# Side-chain substitutions in a minibinder against IagB

The target was the invasion protein IagB from Salmonella typhimurium. Its site was a mostly helical surface, with a hydrophobic middle bordered by charged side chains and short stretches of loop.

Target sequence: DCWLQAEKMFNIESELLYAIAQQESAMKPGAIGHNRDGSTDLGLMQINSFHMKRLKKMGISEKQLLQDPCISVIVGASILSDMMKIYGYSWEAVGAYNAGTSPKRSDIRKRYAKKIWENYRKLKGMSAEEKNKRLSIAANK

Starting sequence of the 72-residue minibinder: GLTPAEKKREYPKVLAEMVYLFYEIAIRPEATGDKELDRLLQAEAKRIWAAFGREDYARARELLRELARRSQ

Here is the predicted structure of the unmutated complex.
Amino acid sequence: DCWLQAEKMFNIESELLYAIAQQESAMKPGAIGHNRDGSTDLGLMQINSFHMKRLKKMGISEKQLLQDPCISVIVGASILSDMMKIYGYSWEAVGAYNAGTSPKRSDIRKRYAKKIWENYRKLKGMSAEEKNKRLSIAANK
Amino acid sequence: GLTPAEKKREYPKVLAEMVYLFYEIAIRPEATGDKELDRLLQAEAKRIWAAFGREDYARARELLRELARRSQ
Repeated sequence: DCWLQAEKMFNIESELLYAIAQQESAMKPGAIGHNRDGSTDLGLMQINSFHMKRLKKMGISEKQLLQDPCISVIVGASILSDMMKIYGYSWEAVGAYNAGTSPKRSDIRKRYAKKIWENYRKLKGMSAEEKNKRLSIAANK
Repeated sequence: GLTPAEKKREYPKVLAEMVYLFYEIAIRPEATGDKELDRLLQAEAKRIWAAFGREDYARARELLRELARRSQ
């Protein structure tokens, strides 16, 4: 279970990762977003093409991010973990997943984090059985 | 070899271990300019992905542990 393994490896709740995927791609592994600056967002976790120089050094391709939801989840978790090294385990870190760390983008980070919190609180209110079913379906390869 | 059920269990575990280590190593050259570490990661990542793609998770883990030791 990729959500569980990402949670164990990066110490990030699988519900939080799922909440992000729901917001980013509506749980669609092949999603491609296009940004005004010419960059793209790839896959279940909408990994921005800004990351691709580093990811390619790690042997991870754009195709893999689109075709393997497990890779997208784990890579997304690593990116959020990097933000958490800066901001702690916090909604600011979640906002930075979307908007980066620029001091000028604080309002954007807050707006994004609120959307994730709404998805997250719904998940936390579900039974363990329903929660596990959703997590298993979304990233199970 | 592994059964299909064992492969399904091992796949996400090994993948998470790989990405974790690769990411930890990749960040250091970006911060420090360490081109030797950058080259080490790129070369070893290829070997590890090849083993992972063959579902040879024992070999992938062995290579991953070697990369961890060499990156210290």

All structures and effects on binding described here were predicted by computation, and none was measured experimentally.

In the starting design, the binder's first helix lay across the site, with Leu15 and Val19 against a patch formed by IagB's Cys70, Ile71, Ile74 and Val75. The second helix met the target segment from Lys57 to Ile60. Each candidate was made from, and compared with, the best design up to that point, called the reference.

## The Met58 region of IagB and the rim of the site

The substitution W49M ranked far worse than the starting design. Trp49, in the binder's second helix, had formed a hydrogen bond to the backbone of target Met58 while resting against Gly59, Ile60 and Ile71. Methionine reached only Met58 and Gly59 and made no such bond. A flexible chain probably could not replace an indole ring, which supplies both a broad surface and a hydrogen-bond donor.

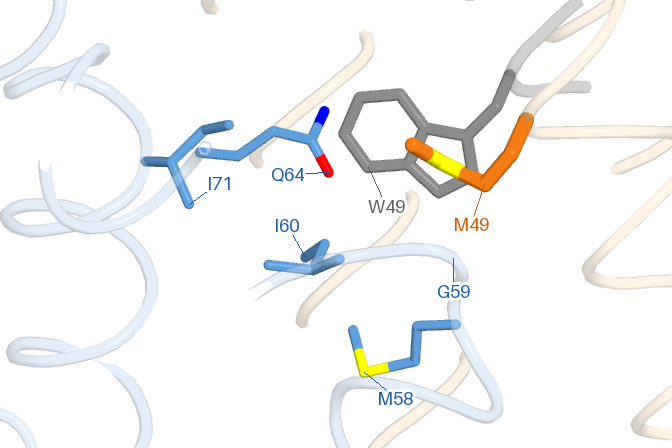
W49M beside target Met58, Gly59, Ile60 and Ile71, with the old side chain in gray, the new one in orange and target residues in blue. The close-ups each come from a single predicted structure, whose polar contacts are dashed; the description keeps to bonds found in a majority of the models.

I27K, in the first helix, left the ranking essentially unchanged and was not kept. Isoleucine had only grazed IagB's Arg54, Asp82 and Lys85. Lysine formed a salt bridge with Asp82 but also came close to Lys85, so attraction and repulsion may have cancelled.

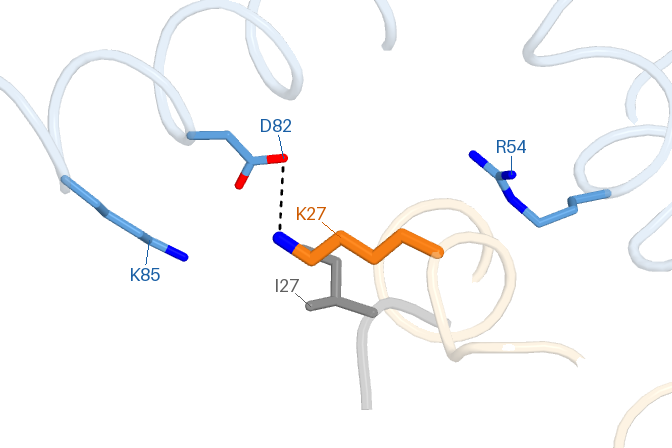
I27K with target Arg54, Asp82 and Lys85.

Together, A16W and E30W had a strongly negative predicted effect. In the reference, binder Ala16 sat against target Gln5 and Met9, and binder Glu30 paired with target Arg54. The candidate could not be placed reliably, so its contacts were unknown. Crowding where a small alanine had fitted was plausible, but neither substitution was tested alone.

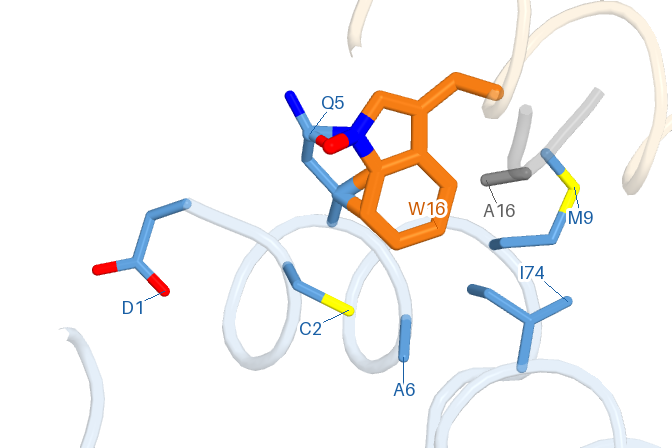
A16W among target Cys2, Gln5, Met9 and Ile74.

The Y11N candidate ranked far worse. Tyr11, early in the binder's first helix, had hydrogen-bonded to IagB's Asp68 and leaned on Cys70, whereas asparagine held no lasting contact. Although polar, it appeared too short to span the gap.

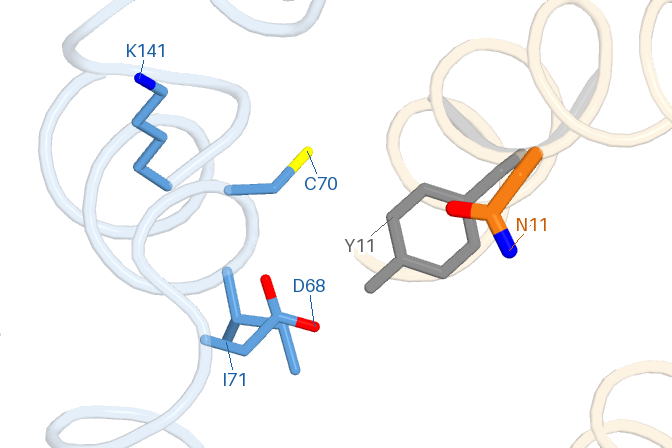
Y11N near target Asp68, Cys70 and Ile71.

Combining Y23T with W49N also ranked far worse. Binder Tyr23 had lain against target Met58, Ser78 and Asp82, and threonine replaced this with a hydrogen bond to target Arg54. Binder Asn49 preserved the bond to the Met58 backbone but lost the packing against IagB's Gly59, Ile60 and Ile71. That loss may have mattered, although the two substitutions could not be separated.

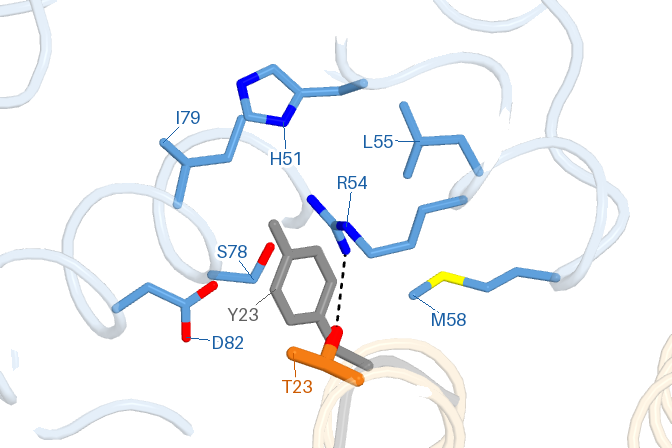
Y23T with target Arg54, Met58, Ser78 and Asp82.

For K13Y, the predicted effect was large and negative. Lys13, in the binder's first helix, had touched target Gln5, and the tyrosine variant gave no dependable model of the complex. That modest original contact did not explain so large a drop.

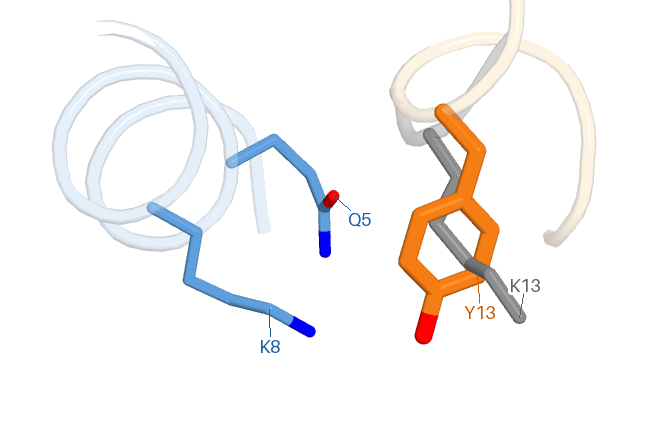
K13Y beside target Gln5 and Lys8.

## The first helix, facing IagB's Met58, Arg54 and Asp68

F22I ranked worse, leaving the starting design as the reference. Both side chains touched target Met58, but with isoleucine, packing was lost between binder Asp38 and target Lys57 and between binder Trp49 and target Ile71. Isoleucine branches next to the backbone, and this shape may have disturbed how the two helices sat on the site.

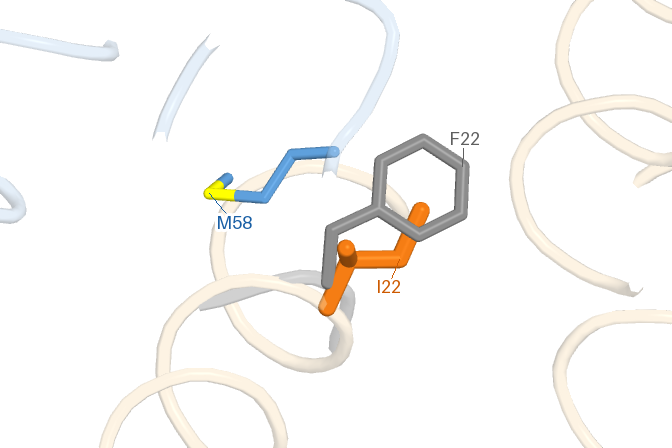
F22I against target Met58.

E30Q ranked better and became the reference. Glu30, at the far end of the binder's first helix, had formed a salt bridge with IagB's Arg54, while glutamine made no persistent target contact. Elsewhere, binder Ile27 settled against Arg54 and binder Leu41 against target Lys57. The new packing may have outweighed the ion pair, since salt bridges exposed to water often contribute little.

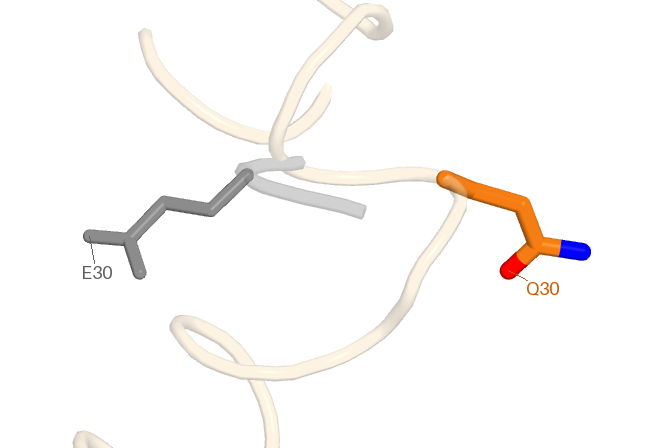
E30Q, with the old binder overlaid on the new pose and no target residue near enough to draw.

The predicted effect of Y11R with Y23N was positive, and both were carried forward. Binder Arg11 formed a salt bridge with target Asp68, replacing tyrosine's hydrogen bond and its contact with Cys70. Binder Tyr23 had covered IagB's Arg54, Met58, Ser78, Ile79 and Asp82; asparagine stayed against Met58 and hydrogen-bonded to Arg54 and Asp82. An amide both accepts and donates hydrogen bonds, which probably suited these oppositely charged partners. This candidate alone did not show which substitution mattered.

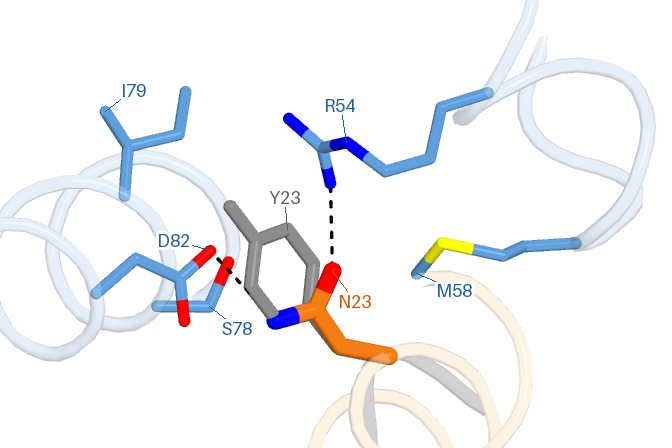
Y23N among target Arg54, Met58, Ser78 and Asp82.

F22L ranked level with the new reference and was not adopted. Leucine maintained phenylalanine's contact with target Met58, suggesting that an aromatic ring was dispensable there.

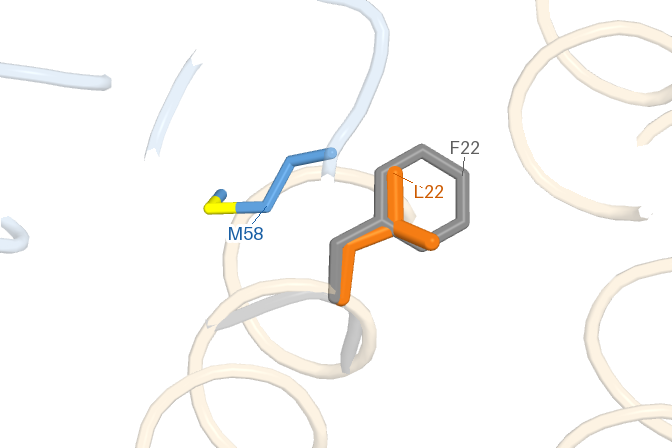
F22L next to target Met58.

F22M was likewise neutral, so the binder retained Phe22. Methionine also rested on target Met58. Phenylalanine, leucine and methionine all lack isoleucine's branch at the beta carbon, which may explain why they were interchangeable, although isoleucine had been tested in an earlier reference.

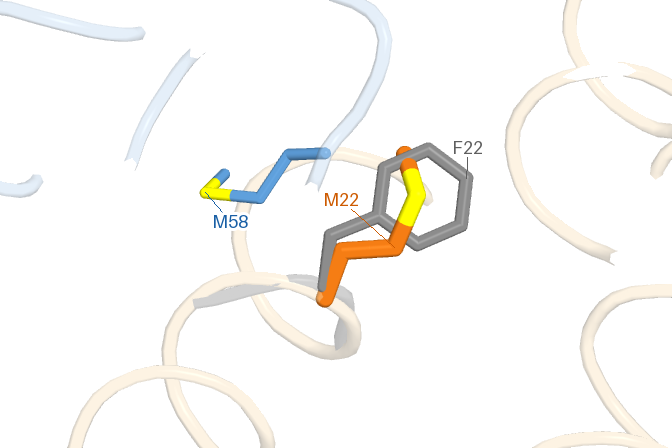
F22M with target Met58.

P29A ranked slightly better and was incorporated into the reference. Neither residue made sustained contact with IagB, and binder Leu41 lost its packing against target Lys57, so the contacts did not account for the gain. Alanine might have favored the end of the first helix, because proline lacks the backbone NH used in helical hydrogen bonds.

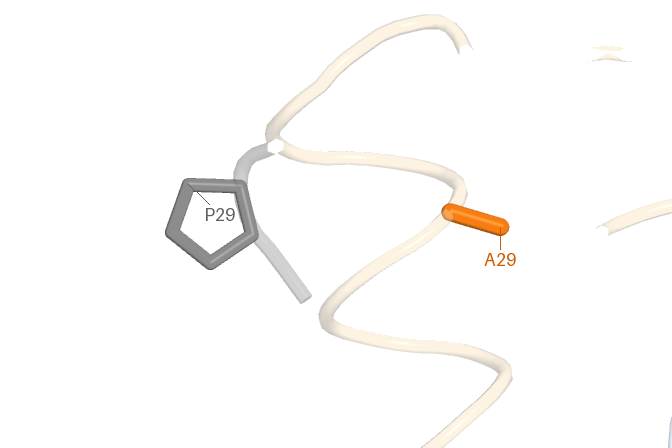
P29A, with the old binder superimposed on the new pose and no target residue close enough to show.

## The hydrophobic middle and its flanking loops

W49V had a strongly negative predicted effect. Valine only brushed IagB's Met58 and Gly59, giving up tryptophan's backbone hydrogen bond and its reach to Ile60 and Ile71. Binder Asn23 and Ala26 also lost their packing against Met58, suggesting that the disturbance spread to the first helix.

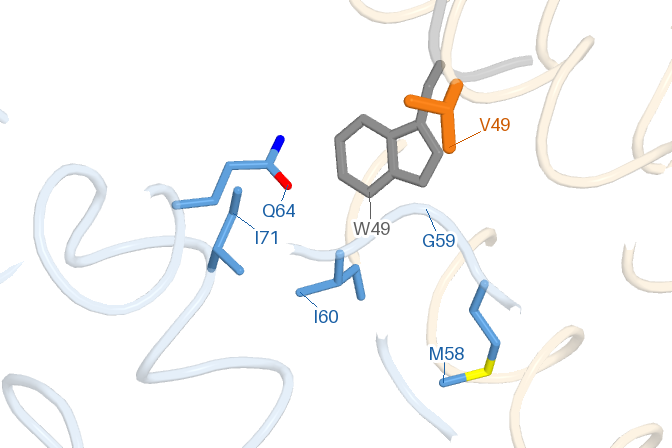
W49V near target Met58, Gly59, Ile60 and Ile71.

The reversion R11Y made no appreciable difference to the ranking, and the binder kept Arg11. Tyrosine exchanged the salt bridge to target Asp68 for a hydrogen bond and touched target Cys70 and Asn140. Reaching Asp68 thus seemed to matter more than carrying a charge, consistent with the poor result for the shorter asparagine. It also pointed to Y23N as the likelier source of the earlier paired gain.

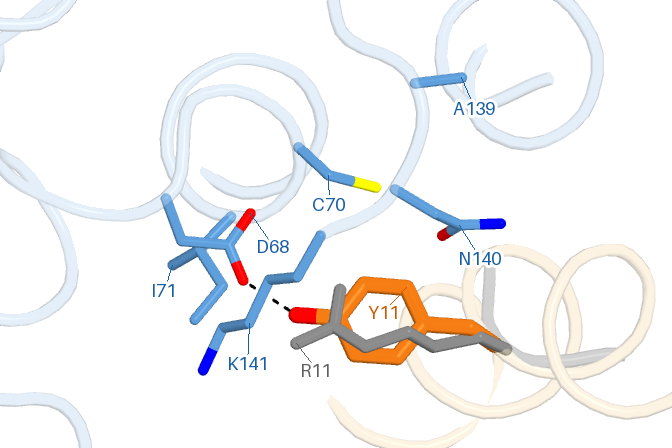
R11Y with target Asp68, Cys70 and Asn140.

Y20V ranked about the same as the reference and was not retained. Valine contacted IagB's Met9 and Phe10 as tyrosine had, with some contacts gained and others lost elsewhere. A smaller nonpolar group appeared sufficient at this first-helix position.

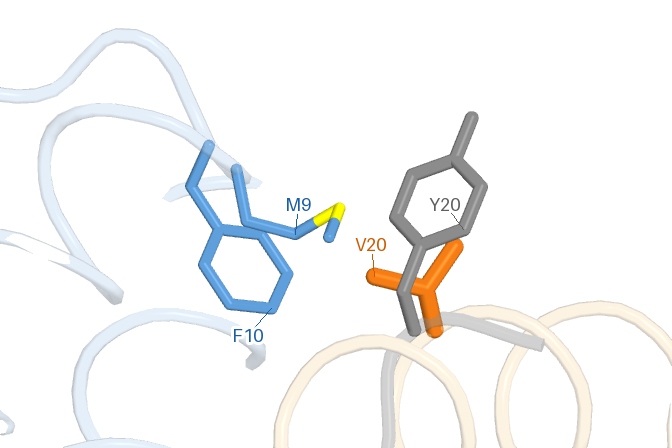
Y20V against target Met9 and Phe10.

With V19F, the predicted effect was negative. Binder Val19 had fitted against target Ile74 and Val75, and phenylalanine additionally reached Phe10, Met58, Ile60 and Ser78. However, binder Ala16, one turn away, lost its packing against target Gln5, Met9 and Ile74. The ring may have propped the helix away from the surface, gaining contacts at its neighbor's expense.

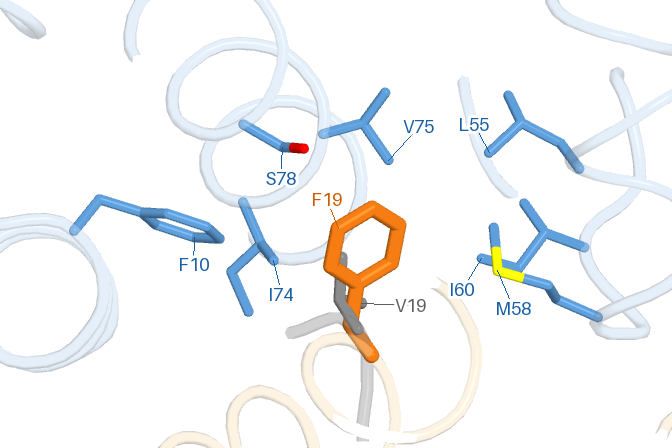
V19F among target Phe10, Met58, Ile60, Ile74, Val75 and Ser78.

The W49I candidate ranked worse. Isoleucine lay against IagB's Met58 and Gly59 but lacked tryptophan's hydrogen bond and its contacts with Ile60 and Ile71. The penalty was milder than for valine, yet hydrophobicity alone again seemed insufficient.

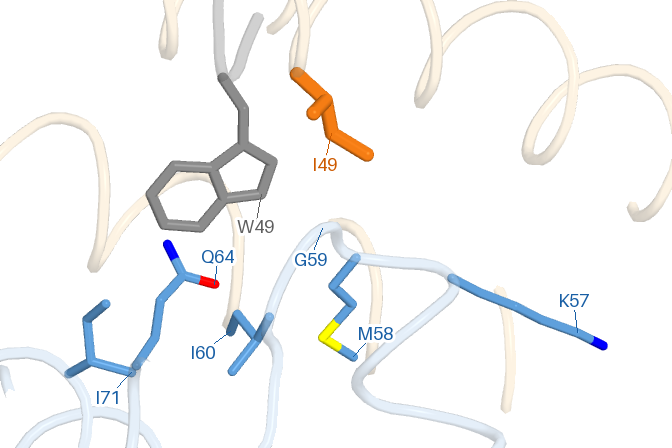
W49I beside target Met58, Gly59, Ile60 and Ile71.

L41D and A45V, both in the second helix, together ranked worse. Binder Leu41 had lightly touched target Lys57 and Met58, and aspartate found no stable partner despite the nearby lysine. Valine at position 45 stayed against Met58 as alanine had. Surrounding contacts shifted: binder Leu40 gained packing against Met58, while binder Ala26 lost it. The new charge, the added bulk or both could have been responsible.

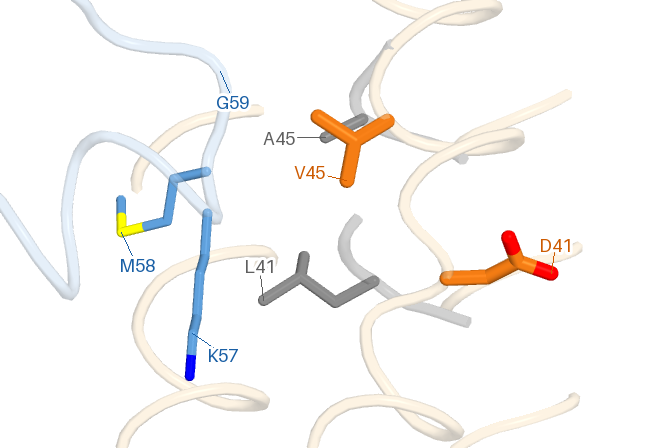
L41D and A45V with target Lys57, Met58 and Gly59.

## The complete interface

The best design overall carried Y11R, Y23N, P29A and E30Q. It ranked far better than the starting design, and its interface was predicted with confidence.

Final sequence: GLTPAEKKRERPKVLAEMVYLFNEIAIRAQATGDKELDRLLQAEAKRIWAAFGREDYARARELLRELARRSQ

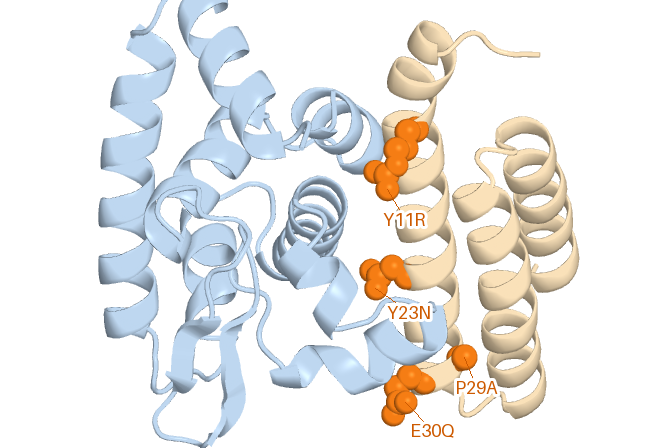
The final complex, with IagB in pale blue, the binder in pale orange and side chains that differ from the start as orange spheres.

The predictions favored a binder that combined close nonpolar packing with polar groups able to reach the charged rim. Tryptophan at position 49 was the clearest preference, bonding to the backbone of target Met58 and covering Gly59, Ile60 and Ile71. In the first helix, compact valine was preferred to phenylalanine at position 19, beside Leu15, which was never varied, and Ala16. Position 22 accepted phenylalanine, leucine or methionine, and position 20 tyrosine or valine.

At the rim, the predictions favored arginine or tyrosine at position 11 to reach target Asp68, and probably asparagine at position 23 to link target Arg54 and Asp82. Glutamine was preferred to glutamate at position 30, and alanine slightly to proline at position 29. The binder changes they argued against were replacing Trp49, shortening residue 11, enlarging residue 19, and placing isoleucine at 22 or tyrosine at 13. Tryptophans at 16 and 30, and aspartate at 41 with valine at 45, were disfavored as pairs. An added salt bridge or a wider spread of contacts did not by itself improve predicted binding.